# Side-chain changes in a minibinder for a BolA-like protein

The target is a BolA-like family protein from Candidatus Endolissoclinum faulkneri.

Target sequence: MTIAETIQIKLQKAFAPSMMEITDESDMHIGHAGKRSESETHFRIIIVSPIFDKLSRVQRYRMVHNVIANELENAVHAVSMMLCSPNEFWKKN

Starting binder sequence: RRLREYYERQAREEFGDLFDEELDEFRRRKPSDGEIEELIEYGEELLNRRISRIRRAARAAGTDDPEVLENFREQIEAARAVFERLVEELRSL

Computed backbone of the complex, before any changes:
């Protein structure tokens, strides 16, 4: 099972999101002419979940980091996250 | 030195978009002390995780080569310097 699949399963279970997107962005951070780099080191994560309601951005980031702590400790170097409540997401859209 | 700039860029990436977004927000409105401390605390968690990863890589390399050991030390120092500058910026608001 890939790291992305593991992250998806963990985040789906933890947040029961109404919308979630996980993108491996490792190639965008290589930038340097095909240097053979590890895949699955940089992710972009979008989660829309009512669990985030009334939580600060930092609190939301901490919840996600706790859920995928093992992946962050071992292979994943960076995550870019958009963590919204449904109200926030629908107002923006 | 060019390596130091590279190490600092990599370390800054791991603090990620959250710090960029929160700093932009905090420049537009005065943050509470609690908001600043919450972000600093999260940043300390990220810094400690990066340092831990660097130390594991150094142990896995298993070398006494002083140039290699110095590069690992510079990576740690770069990570600390980046974090210290972020904290200074937050406290100057």
């Amino acid at each position: 099972m890939t790291i992305a699949e593991t992250i998806q399963i963990k985040l789906q279970k933890a947040f029961a999101p109404s919308m979630m997107e996980i993108t491996d962005e490792s190639d965008m951070h290589i930038g340097h002419a095909g240097k053979r780099s590890e895949s699955e080191t940089h992710f972009r994560i979008i989660i829309v979940s009512p669990i985030f309601d009334k939580l600060s951005r930092v609190q939301r980031y901490r919840m996600v980091h706790n859920v995928i702590a093992n992946e962050l400790e071992n292979a994943v170097h960076a995550v870019s996250m958009m963590l919204c409540s449904p109200n926030e997401f629908w107002k923006k859209n | 030195r060019r390596l130091r700039e590279y190490y600092e860029r990599q370390a800054r990436e791991e603090f990620g978009d959250l710090f960029d977004e929160e700093l932009d927000e905090f420049r537009r409105r005065k943050p509470s002390d609690g908001e600043i401390e919450e972000l600093i605390e999260y940043g300390e968690e990220l810094l400690n995780r990066r340092i831990s990863r660097i130390r594991r890589a150094a142990r896995a390399a298993g070398t006494d080569d002083p140039e290699v050991l110095e590069n690992f030390r510079e990576q740690i120092e770069a990570a600390r310097a980046v974090f210290e500058r972020l904290v200074e910026e937050l406290r100057s608001l």

All structures and binding outcomes here are computed predictions, untested by experiment.

## Glu38 to Tyr

Binder Glu38, in helix 3, hydrogen-bonds to target Ser56 and lies against Val58. Its change to Tyr is predicted to be strongly affinity-reducing, so the starting design remains the running best. No reliable bound arrangement emerges; the ring may be too bulky here.

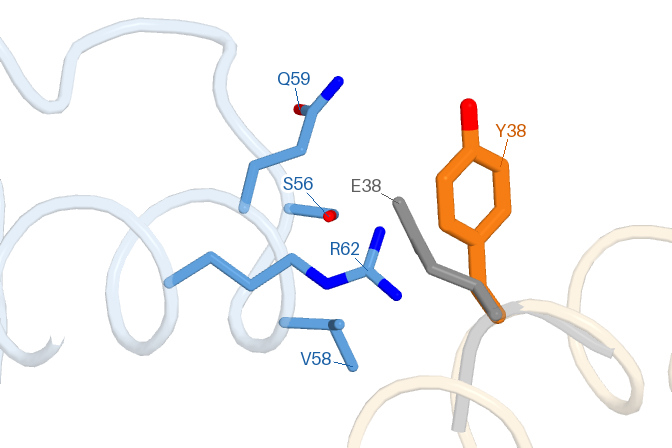
Glu38 to Tyr near target Ser56, Val58, Gln59 and Arg62, with the old side chain gray, the new one orange and target residues blue. In every panel, a dashed line is a polar contact in that particular model; only those that persist from model to model count as bonds in the text.

## Glu41 to Trp

Binder Glu41, in helix 3, forms a salt bridge with target Arg62. With Trp introduced, predicted affinity falls, and the change is dropped. The binding geometry is uncertain, leaving added bulk and lost charge as possible causes.

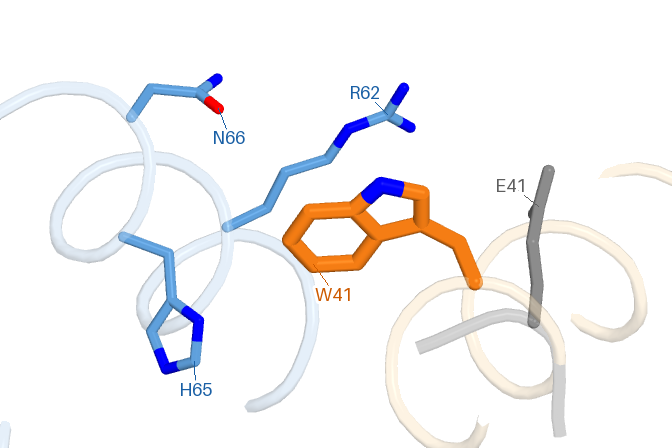
Glu41 to Trp near target Arg62, His65 and Asn66.

## Ser52 to Arg

Binder Ser52, also in helix 3, only grazes target Glu73. The Arg variant is predicted to perform better and becomes the running best. Arg52 forms a salt bridge with Glu73, and binder Tyr6 gains contact with target His32. The longer, positive side chain probably exploits a carboxylate that serine could scarcely reach.

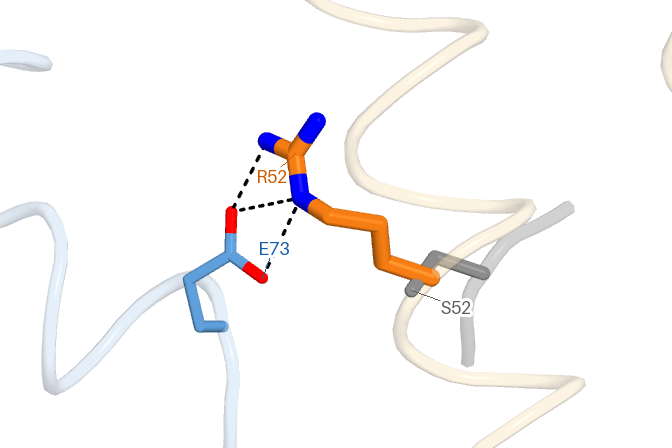
Ser52 to Arg beside target Glu73.

## Tyr42 to Phe

Binder Tyr42, in helix 3, rests against target Val58, Tyr61, Arg62 and His65, and hydrogen-bonds to His65. The Phe variant's predicted grip is tighter, and it is carried forward.

Phe42 keeps the same neighbors without the hydrogen bond, suggesting that the ring matters and the hydroxyl is dispensable. Binder Tyr6 now meets target Gly31, Asp17 bonds to the target's Met81 backbone, and Glu21 reaches target Arg57, although the Glu41 salt bridge disappears.

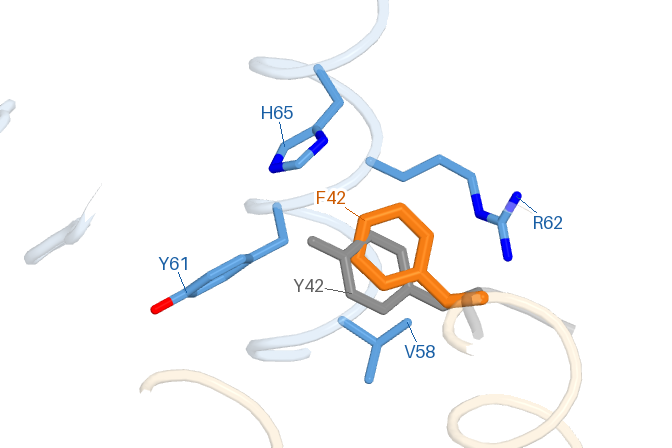
Tyr42 to Phe among target Val58, Tyr61, Arg62 and His65.

## Leu18 to Tyr

Binder Leu18, in helix 2, nestles against target Arg57, Val58 and Tyr61. The change to Tyr is predicted to be strongly affinity-reducing and is discarded. Tyr18 retains only Tyr61, and new salt bridges elsewhere do not compensate. A long, rigid ring probably fits this surface less well than branched leucine.

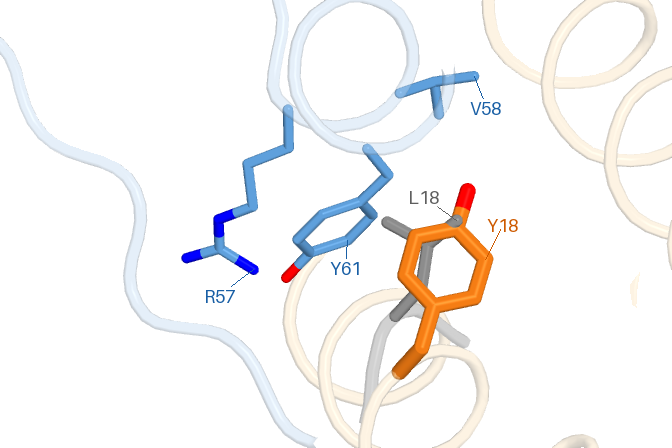
Leu18 to Tyr near target Arg57, Val58 and Tyr61.

## Tyr6 to Leu

Binder Tyr6, in helix 1, touches target Gly31. With Leu introduced, predicted affinity holds about steady, and the running best keeps Tyr. Leu6 contacts target His32 instead, so an aromatic ring appears unnecessary here.

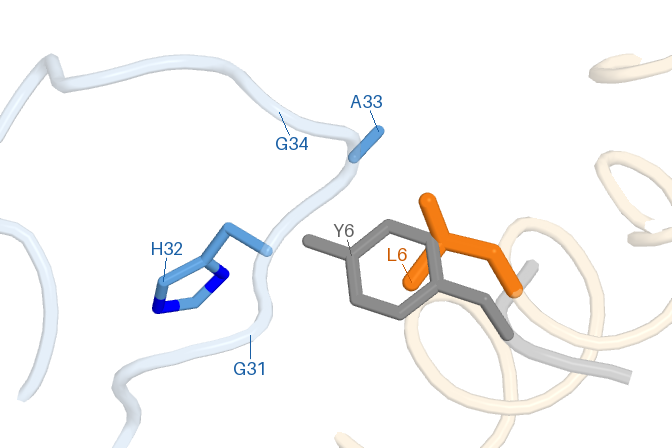
Tyr6 to Leu beside target Gly31, His32, Ala33 and Gly34.

## Tyr6 to Lys

The same binder tyrosine, next to target Gly31, now becomes Lys. This variant is predicted to perform on par with the running best and is not adopted. Lys6 merely brushes Gly31. Since aromatic, aliphatic and charged residues fare alike, this position probably contributes little.

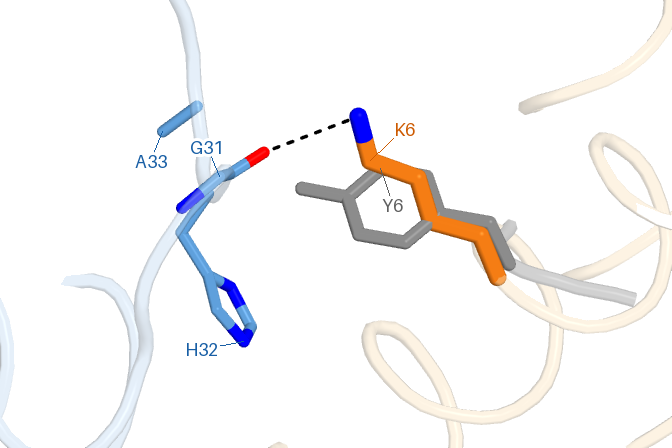
Tyr6 to Lys beside target Gly31, His32 and Ala33.

## Phe42 to Asp

Binder Phe42 covers target Val58, Tyr61, Arg62 and His65. The Asp variant's predicted grip is far looser, so Phe stays. No dependable complex is obtained. Although Arg62 offers a positive charge, a short carboxylate presumably cannot replace the broad ring that Tyr and Phe share.

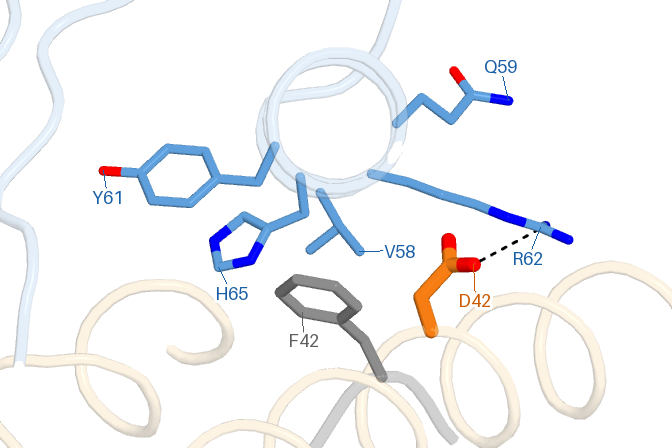
Phe42 to Asp among target Val58, Gln59, Tyr61, Arg62 and His65.

## Glu22 to Tyr

Binder Glu22, in helix 2, lies along target Arg57 and forms a salt bridge with it. The change to Tyr is predicted to be affinity-reducing and is set aside. Tyr22 touches Arg57 and Val58 and hydrogen-bonds to their backbone, but binder Leu18 loses contact with both. The new interactions apparently fail to repay the lost ion pair and packing.

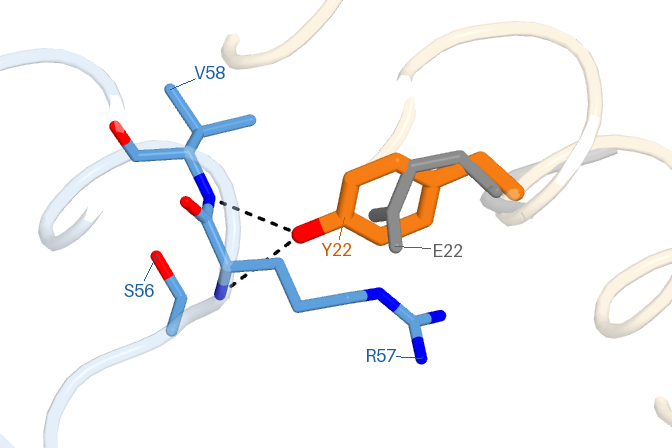
Glu22 to Tyr near target Ser56, Arg57 and Val58.

## Glu22 to Lys

Binder Glu22, paired with target Arg57, next becomes Lys. With this change, predicted affinity falls sharply, and Glu is retained. Lys22 makes no lasting contact, and binder Glu21 also leaves Arg57. Repulsion has probably replaced attraction.

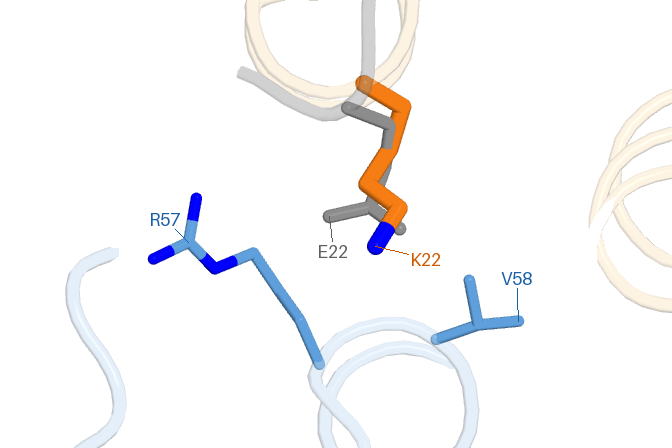
Glu22 to Lys near target Arg57 and Val58.

## Arg49 to Tyr

Binder Arg49, in helix 3, hydrogen-bonds to target His65 and lies against Leu72 and Glu73. The Tyr variant is predicted to perform far worse than the running best, which stands. Tyr49 keeps only the Glu73 contact. Arginine's flexible chain and hydrogen-bonding tip seem to span this site as a ring cannot.

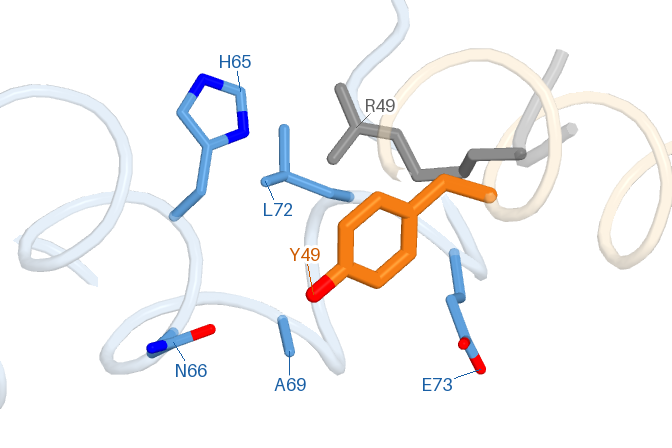
Arg49 to Tyr near target His65, Asn66, Ala69, Leu72 and Glu73.

## Arg49 to Glu

Binder Arg49, spanning target His65, Leu72 and Glu73, now becomes Glu. The variant's predicted grip is much looser, so Arg remains. Glu49 hardly reaches these residues, and binder Arg53 no longer rests against Glu73. Like Tyr, Glu lacks arginine's reach and positive charge, and it may also repel Glu73.

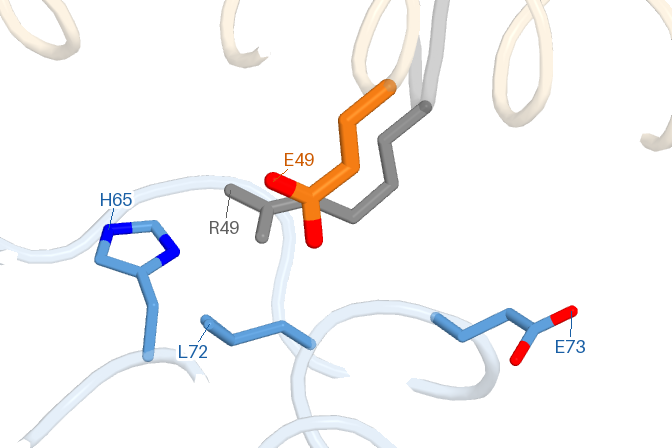
Arg49 to Glu near target His65, Leu72 and Glu73.

## Glu14 to Val

Binder Glu14, in helix 1, leans against target His77. The change to Val is predicted to be affinity-enhancing and joins the running best. Val14 only skims His77, so its own contacts do not explain the gain. Binder Arg53, however, acquires hydrogen bonds to the backbone of target Asn74 and Val76; the smaller, neutral residue may let this region settle differently.

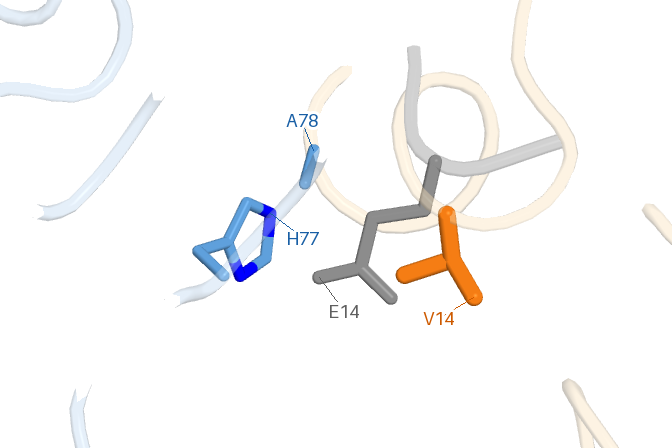
Glu14 to Val beside target His77 and Ala78.

## Glu22 to Asp

Binder Glu22, still paired with target Arg57, is shortened to Asp. With Asp introduced, predicted affinity falls steeply, and the change is dropped. Asp22 has no persistent partner. Nearby contacts rearrange: binder Asp17 trades target Ser80 for Arg57 and Tyr61, while Leu18 loses its packing against Arg57 and Val58. Negative charge seems insufficient without glutamate's length.

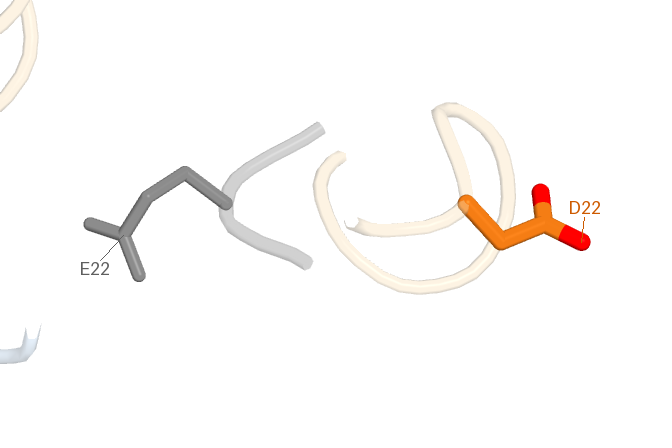
Glu22 to Asp, with the old binder laid onto the new pose and no target residue close enough to draw.

## Glu22 to Met

Binder Glu22, the partner of target Arg57, becomes Met, similar in length but uncharged. This variant is predicted to perform worse than the running best and is discarded. Met22 lies along Arg57 without a salt bridge. Met and Tyr, which maintain contact, cost less than Lys and Asp, which lose it, suggesting that both packing and charge pairing count.

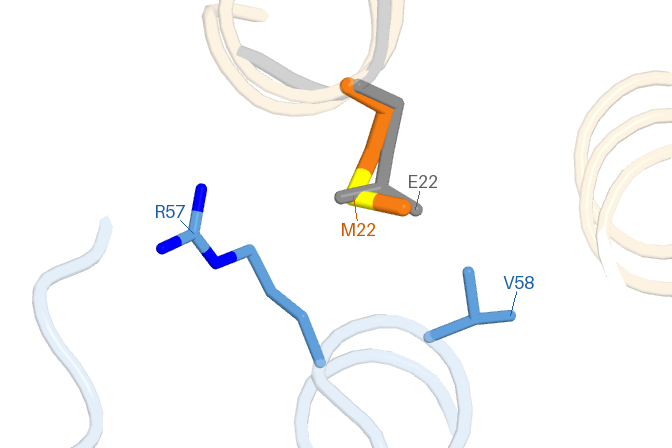
Glu22 to Met near target Arg57 and Val58.

## Gln10 to Arg

Binder Gln10, in helix 1, makes a backbone hydrogen bond with target His77. The Arg variant's predicted grip is tighter, and it becomes the running best. Arg10 keeps that bond and also lies against target His32 and His77. Its long chain and flat guanidinium group plausibly suit the histidine rings, outweighing lost contacts between binder Leu18 and target Val58 and between binder Arg53 and target Asn74.

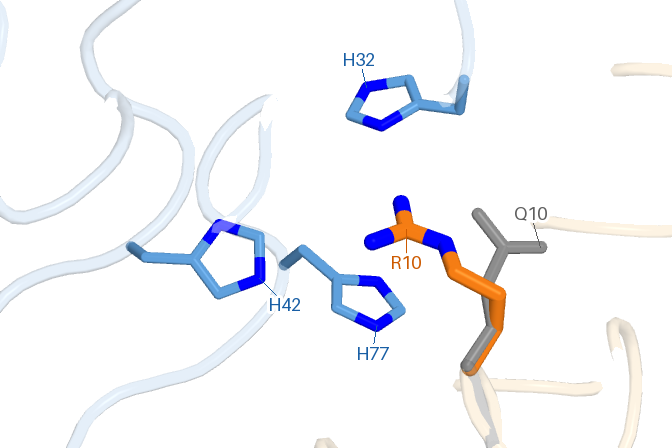
Gln10 to Arg near target His32, His42 and His77.

## Glu35 to Gln

Binder Glu35, in helix 3, has no sustained contact with the target. The change to Gln is predicted to be affinity-reducing and is not kept. Gln35 also stays clear, but binder Glu25 loses a salt bridge with target Arg57. The effect is presumably indirect, and the contacts do not establish its cause.

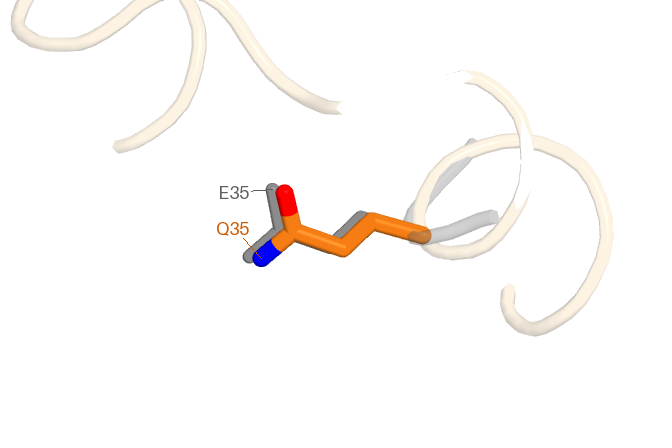
Glu35 to Gln, with no target residue close enough to draw.

## Asn48 to Ala

Binder Asn48, in helix 3, has no regular partner on the target. With Ala introduced, predicted affinity is essentially unchanged, and the running best keeps Asn. Ala48 likewise makes no stable contact, consistent with a position outside the interface.

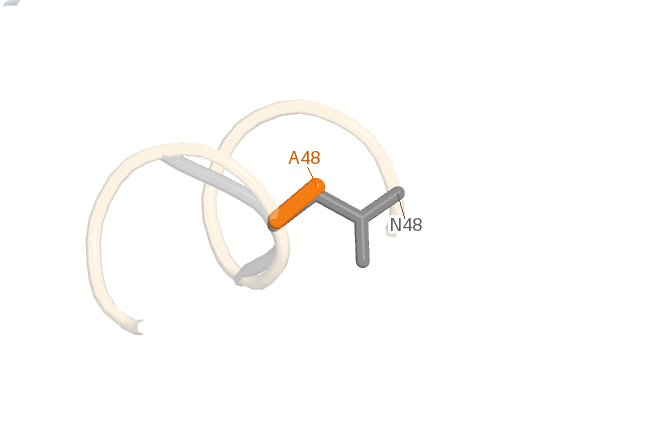
Asn48 to Ala, with no target residue close enough to draw.

## Arg56 to Glu

Binder Arg56, in helix 3, lies against target Glu73, forming a salt bridge and a hydrogen bond to its backbone. The Glu variant is predicted to perform far worse than the running best, so Arg stays. Glu56 disengages, and binder Arg10 and Glu13 lose hydrogen bonds to target His77. Facing one carboxylate with another probably unsettles the wider interface.

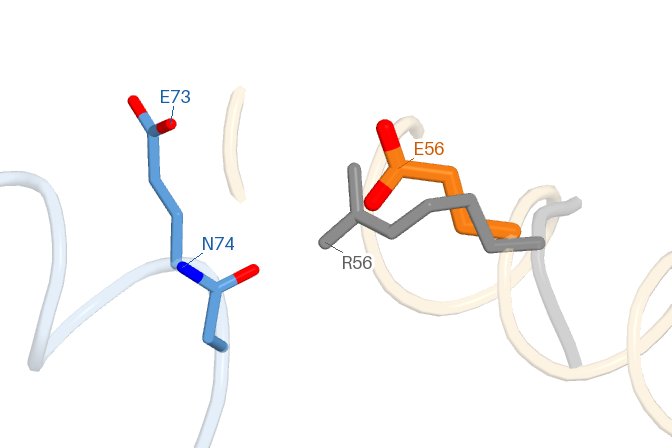
Arg56 to Glu near target Glu73 and Asn74.

## What the target wants from a binder

The best design overall combines Ser52 to Arg, Tyr42 to Phe, Glu14 to Val and Gln10 to Arg. It has a confidently modelled interface and is predicted to bind far better than the start.

Final binder sequence: RRLREYYERRAREVFGDLFDEELDEFRRRKPSDGEIEELIEFGEELLNRRIRRIRRAARAAGTDDPEVLENFREQIEAARAVFERLVEELRSL

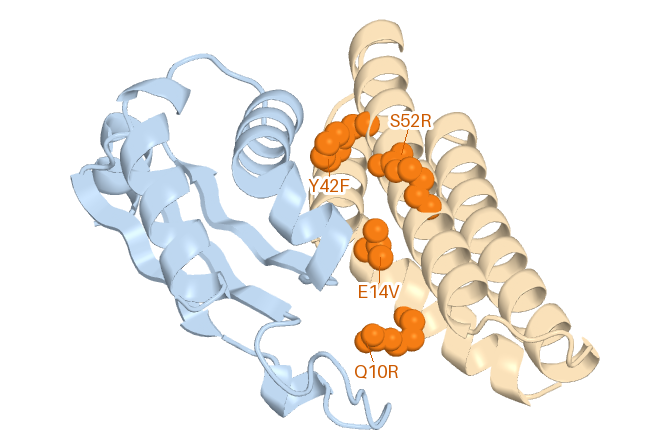
The final complex, with the target pale blue, the binder pale orange and side chains that differ from the start as orange spheres.

The predictions favor a hydrophobic center: binder Phe42 against target Val58, Tyr61, Arg62 and His65, with Leu18 against Arg57 and Tyr61. Around it, they favor complementary charges on long side chains. Target Arg57 pairs with binder Glu21, Glu22 and Glu25, and Glu22 outperforms every replacement tried. Target Arg62 pairs with binder Glu45. Target Glu73 and its neighbors take binder arginines at 49, 52, 53 and 56, which supply salt bridges, packing and hydrogen bonds.

Near target His32 and His77, the predictions favor Arg at binder position 10 and, for less clear reasons, Val at 14. Binder positions 6 and 48 tolerate the changes tried, whereas 35 prefers Glu to Gln despite lacking direct contact.

They disfavor bulky aromatic replacements at binder positions 18, 22, 38, 41 and 49, a short acid at 22 or 42, and like charges facing target Arg57 or Glu73.